Nanobody mutations against a PIN domain-containing protein

The target is a PIN domain-containing protein from Alphaproteobacteria.

Target sequence: MRLLLDTHALLWWLNDDEKLGNHARGLIGDPENDVLVSAVSLWEITVKLRIGKLDADIGEILAVLPDQGFDRLDITDAHLVALTALPLHHRDPFDHLLMAQAVAEGAHFVSQDQNVALYGIPFVTCSDPVVS

Starting nanobody, numbered sequentially along the chain: QLQLVESGGGLVQAGGSLRLSCTASGFTNAMGWFRQGPGKEREFVASISRRGSFIYYADSVKGRFTISRDNAKNTLYLQMNSLKSEDTAVYYCAAPGEGGYPLRLTLPYVSYWGKGTRVTVSS

The predicted pose of the binder on its target:
Amino acid sequence: MRLLLDTHALLWWLNDDEKLGNHARGLIGDPENDVLVSAVSLWEITVKLRIGKLDADIGEILAVLPDQGFDRLDITDAHLVALTALPLHHRDPFDHLLMAQAVAEGAHFVSQDQNVALYGIPFVTCSDPVVS
Amino acid sequence: QLQLVESGGGLVQAGGSLRLSCTASGFTNAMGWFRQGPGKEREFVASISRRGSFIYYADSVKGRFTISRDNAKNTLYLQMNSLKSEDTAVYYCAAPGEGGYPLRLTLPYVSYWGKGTRVTVSS
Repeated sequence: MRLLLDTHALLWWLNDDEKLGNHARGLIGDPENDVLVSAVSLWEITVKLRIGKLDADIGEILAVLPDQGFDRLDITDAHLVALTALPLHHRDPFDHLLMAQAVAEGAHFVSQDQNVALYGIPFVTCSDPVVS
Repeated sequence: QLQLVESGGGLVQAGGSLRLSCTASGFTNAMGWFRQGPGKEREFVASISRRGSFIYYADSVKGRFTISRDNAKNTLYLQMNSLKSEDTAVYYCAAPGEGGYPLRLTLPYVSYWGKGTRVTVSS
């Protein structure tokens, strides 16, 4: 299957964060799956660094990405056309363009944002189901 | 406040081995080892991600030192083999603060330090 990581899913993978559960890790780490990392996520990281909302090292992220076996995804006209068809369920322009890219690329969107379910697109949640 | 307590330092002959431990008082994502030799600045030695998927070594220790962790015990380890006189230093356990996403735990991302354990390598 094809997977497009949202920005936090990428950061959690690269930092081995427990917020990325075993199911999502199994899919991202499976060599049979194509994992996409968008320029939109790199842009989001940079914006949030500049405004103090994120503490990350973009230089280290860029240095390690080639070793992960991920495909880099630029923004295309098809992605922008797909964006025009998305509804507005929340106010996150990074998520909107990432979801549009996932739809246009035939990919599952990997995210923990609860608003993603409202869009009716294929997605994978980052956390494992809670066992009560 | 997160507390880090190192142990396992001592005197060893060149070519020998030591294993350092660091116990954390609570949850940590990445953890790492730094060292400070006589008259030198504190330098990066190694770091390990929470699950061990990402491990980094300084070039000077690569192939000789092995970092590992046991999350059930909140404990970080450094196995030091083929020790050289240049490895003589105080070794510090290190952890990042909340809300940071360092890949390699470099000096700017360290928020918590242990008190250090001394390693002396005699010729």

All structures and effects on binding are computed, not measured.

1. Q: How do G100S and Y109S together affect the starting nanobody? A: The prediction is about unchanged. Binder S100 gains a hydrogen bond to target D55, but S109 gives up the tyrosine's packing and its hydrogen bonds to the backbone of target A56 and D57. Binder R104 also loses its salt bridge to target E60. Gain and losses may cancel, and the start remains the running best.

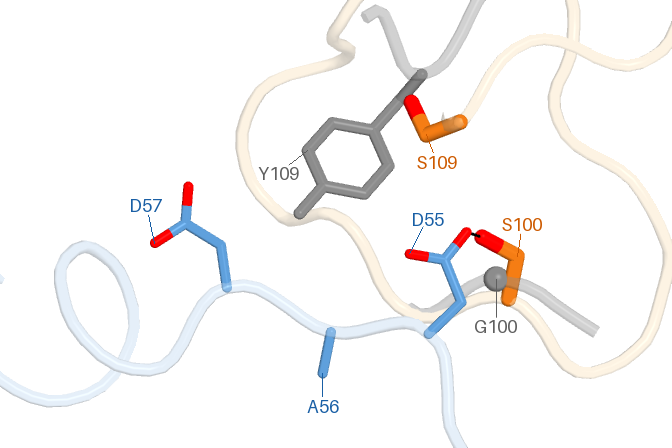
Y109S and G100S beside target D55, A56 and D57, with old side chains gray, new ones orange and target residues blue. Dashes in these pictures mark polar contacts in a single prediction; the text follows the consensus of the predictions, so the two can differ.

2. Q: What if G100S is paired with S53R? A: The calculation favors this mutant, which becomes the running best. Where serine hydrogen-bonded only to target D16, the longer, positive R53 forms a salt bridge with it and hydrogen-bonds to target Q68 and the W13 backbone, despite the like charge of target R25 nearby. Binder S100 and the G99 backbone both bond to target D55. Either mutation could supply the gain.

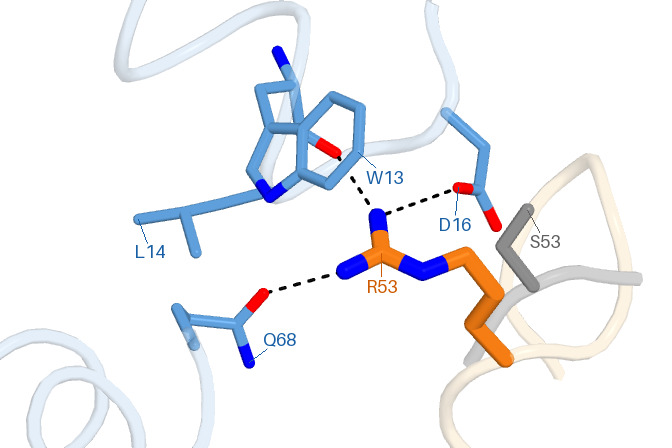
S53R among target W13, L14, D16 and Q68.

3. Q: What comes of F27Y with Y101F? A: The mutant comes out level with the running best and is not kept. Binder Y27 adds a hydrogen bond to the backbone of target E18. Binder F101 loses the hydrogen bond to target W12, yet still lies against target L11, W12 and N15. The ring may matter more than its hydroxyl, though Y27 could be compensating.

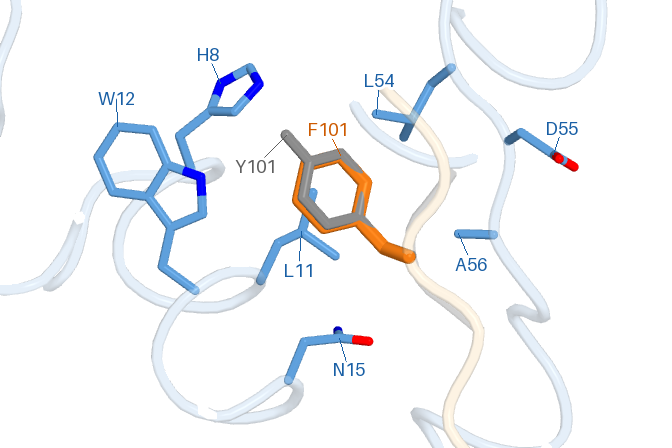
Y101F with target H8, L11, W12, N15, L54 and D55.

4. Q: How do F54L and Y109F fare? A: They come out ahead in the prediction, and both are carried forward. Binder L54 only grazes the target, where phenylalanine rested on target L14 and V64. Binder F109 still covers target D55, A56 and D57, without the hydrogen bond to A56. These losses do not explain the gain, which may come from binder L103 newly packing against target N15 and bonding to it through the backbone.

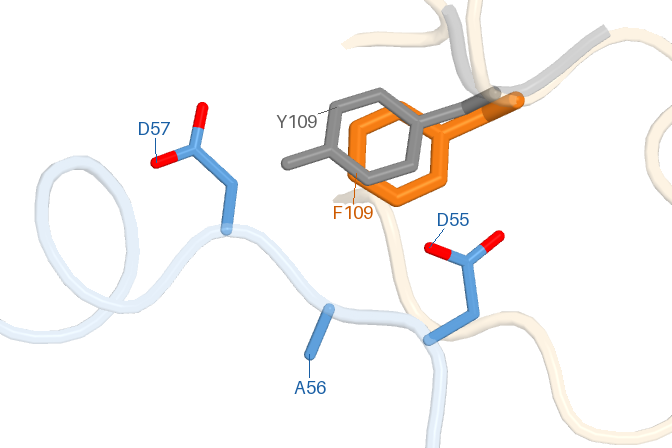
Y109F beside target D55, A56 and D57.

5. Q: What is the effect of F27Y, R51W, L54F and S100Y? A: The set is strongly disfavored by the calculation and is dropped. The binder cannot be placed reliably, so its new contacts are unknown. Large rings may fit poorly where binder S100 bonded to target D55, or where binder R51 lay against target D16 and R25.

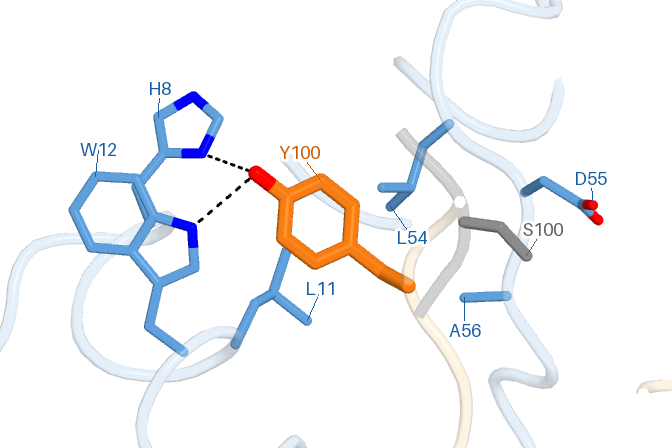
S100Y with target H8, L11, W12, L54, D55 and A56.

6. Q: How does R51G with F109L compare? A: It falls far behind in the prediction, so the running best stands. Binder G51 exchanges side-chain packing for a backbone hydrogen bond to target D16, and binder L109 no longer reaches target D57. Binder R53 also loses its bonds to target W13 and Q68. Leucine may cover the target loop less well than a flat ring, but the two mutations cannot be separated here.

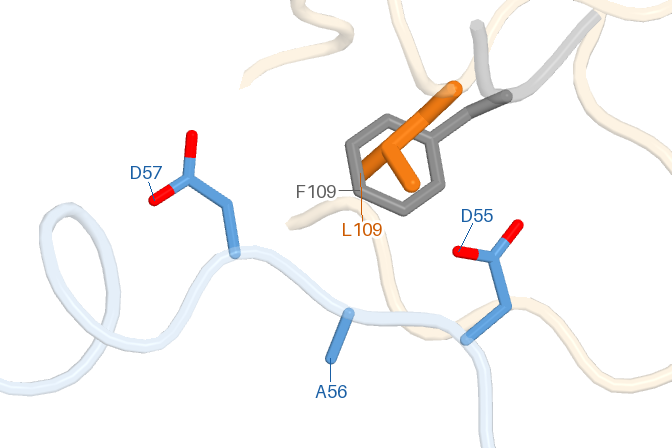
F109L beside target D55, A56 and D57.

7. Q: What happens with S49R and R53I? A: The calculation strongly disfavors the pair, and neither is kept. No dependable binding arrangement emerges. Binder S49 and R53 both engaged target D16 before. Isoleucine cannot form a salt bridge, and arginine may be too large for the serine's place.

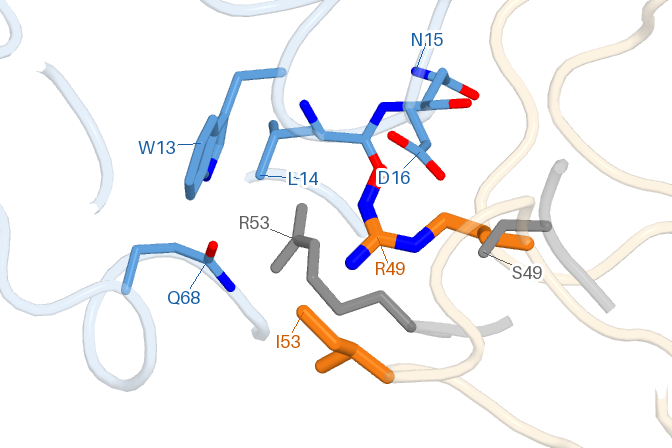
S49R and R53I with target W13, L14, N15, D16 and Q68.

8. Q: Where do L54F and L103I leave the design? A: They leave the prediction about where it was and are not adopted. Binder I103 keeps the packing against target L14, E60, I61 and V64 but loses N15, while binder F54 settles against target L14. Binder Y101 loses contact with target W12. This largely hydrophobic patch seems to accept either leucine or isoleucine.

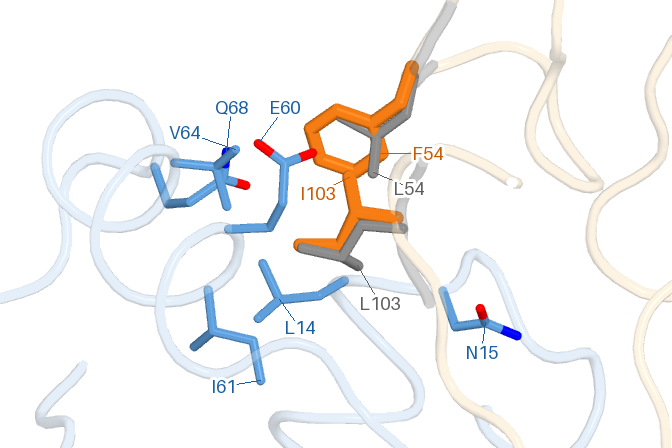
L103I and L54F with target L14, N15, E60, I61, V64 and Q68.

9. Q: What do S100G and F109S do? A: This mutant comes out far behind in the prediction and is discarded. Its placement is uncertain, but the mutations remove both the hydroxyl that bonded to target D55 and the ring that covered target D55 to D57. S109 was tolerated alongside S100 in the first mutant, so losing both holds on this loop may be the problem.

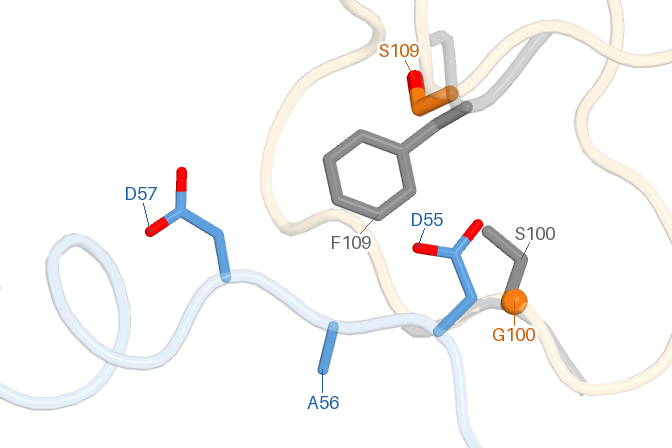
F109S and S100G beside target D55, A56 and D57.

10. Q: What about L54F with R104S? A: The calculation finds little difference, and the running best stays. Binder S104 replaces the salt bridge to target E60 with side-chain and backbone hydrogen bonds, while binder F54 again meets target L14. A positive charge at binder position 104 thus appears dispensable, at least with a polar replacement.

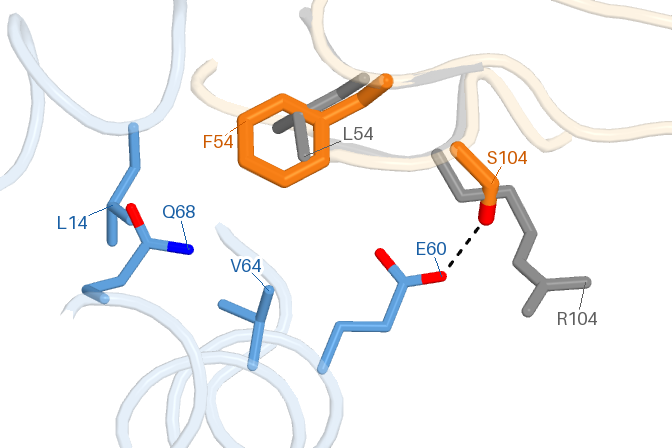
L54F and R104S with target L14, E60, V64 and Q68.

11. Q: How do F27Y, Y56F, P102E and R104I perform together? A: They are heavily disfavored by the calculation and set aside. Target E60 loses its hydrogen bond from binder Y56 and its salt bridge from binder R104, and now faces the negative charge of binder E102. New backbone bonds to E60 apparently fall short of compensating. Binder Y27 only brushes target D17 and E18. Charge repulsion is a plausible cause, though no mutation is isolated.

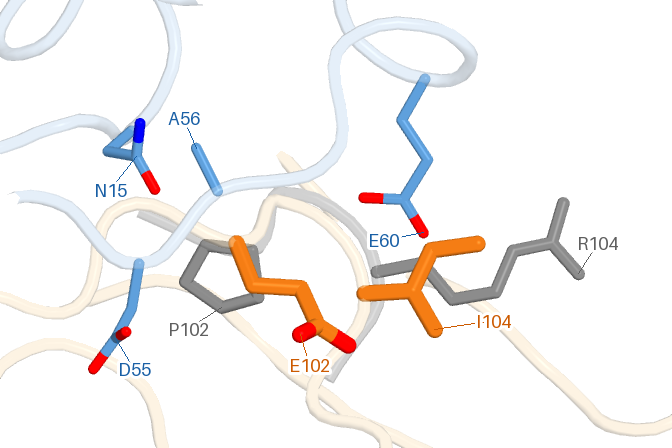
P102E and R104I with target N15, D55, A56 and E60.

12. Q: What results from A30S, R51G, L54W and L107A? A: The prediction is roughly a tie, and none is retained. Binder positions 30 and 107 make no lasting contact before or after. Binder G51 again trades packing for a backbone bond to target D16. Unlike the loosely placed leucine, binder W54 spreads over target L14, V64 and Q68 and hydrogen-bonds to the L14 backbone. Glycine at 51 can therefore be tolerated, perhaps helped here by the tryptophan.

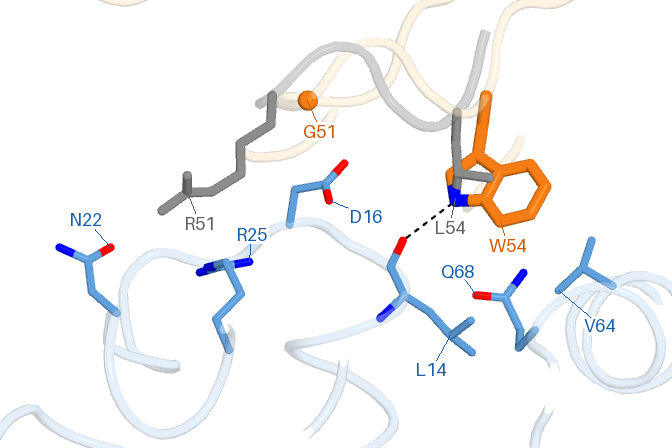
R51G and L54W with target L14, D16, N22, R25, V64 and Q68.

13. Q: How does the design respond to R53S and S100L? A: It drops far behind in the prediction, leaving the running best unchanged. There is no trustworthy model of the new contacts. Serine lacks the charge and reach that binder R53 brought to target D16, W13 and Q68, and a leucine side chain cannot hydrogen-bond to target D55. Both sites may be weakened at once.

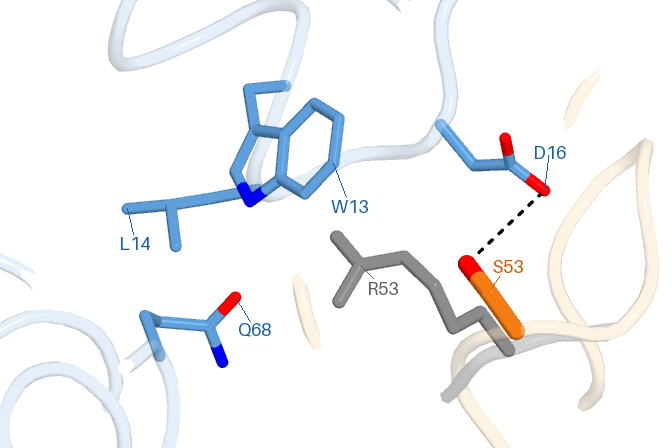
R53S among target W13, L14, D16 and Q68.

14. Q: What follows from N29H, R51E, L54N and Y101Q? A: The calculation sharply disfavors this mutant, which is not kept. How it would sit on the target is unresolved. Binder E51 could put a negative charge beside target D16, and binder Q101 lacks the ring that rested on target L11, W12, N15 and L54. The bond from binder N29 to target D17 may also suffer.

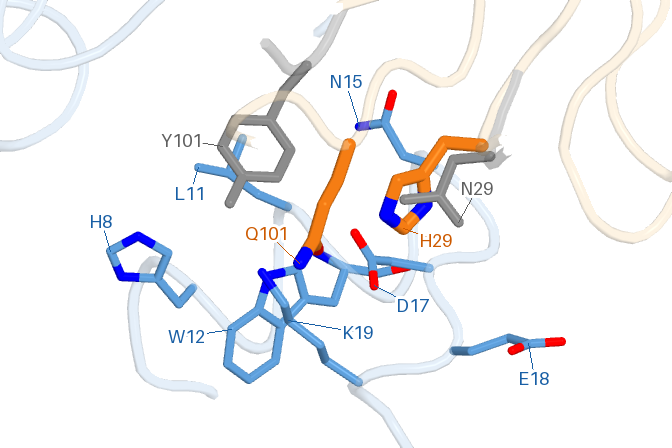
Y101Q and N29H, laid onto the earlier design's pose, with target L11, W12, N15, D17 and E18.

15. Q: How do R51G, G99N, L103I and F109Y compare with the running best? A: They come out ahead in the prediction, and all are kept. Binder G51 gives up arginine's packing and its closeness to the positive target R25, bonding to target D16 through the backbone. Binder N99 makes a backbone-to-backbone bond with target D55, which glycine only skimmed. Binder I103 retains target L14, E60 and I61, and binder Y109 packs as phenylalanine did. The new backbone bonds and reduced repulsion may outweigh the hydrogen bonds lost from binder R53 to target W13 and Q68, and from binder S100 to target D55. No single mutation can take the credit.

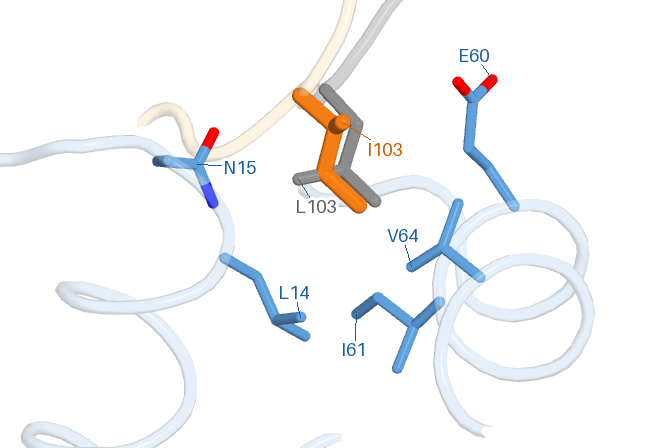
L103I with target L14, N15, E60, I61 and V64.

This last mutant is the overall best, differing from the start by R51G, S53R, F54L, G99N, G100S and L103I. It comes out far ahead of the start in the prediction, with moderate confidence in the modelled interface.

Final sequence: QLQLVESGGGLVQAGGSLRLSCTASGFTNAMGWFRQGPGKEREFVASISRGGRLIYYADSVKGRFTISRDNAKNTLYLQMNSLKSEDTAVYYCAAPGENSYPIRLTLPYVSYWGKGTRVTVSS

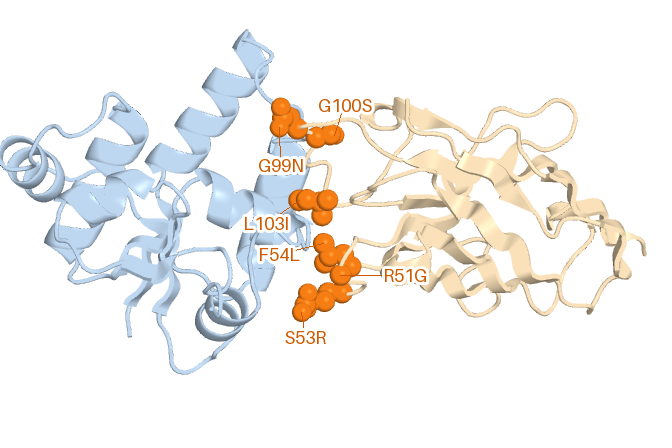
The whole final complex, with the target pale blue, the binder pale orange and side chains that differ from the start as orange spheres.

The predictions favor a binder that holds two acidic target loops and the hydrophobic surface between them. Around target D16 to E18, they favor hydrogen-bond donors and positive charge: binder N29, S49, R50 and R53, plus the backbone at 51 and 52. Along target D55 to D57, they favor backbone bonds from binder positions 99 and 101, a small serine at 100, and tyrosine or phenylalanine at 109. The target's helices appear to suit an aromatic ring at binder position 101 and leucine or isoleucine at 103, while binder position 54 accepts several hydrophobic residues.

Because mutations always came in groups, what to avoid is an inference. The calculation disfavors combinations that put acidic residues near target D16 or E60, place bulky side chains at binder positions 49 or 100, replace binder R53, or remove the serine at 100 and the ring at 109 together.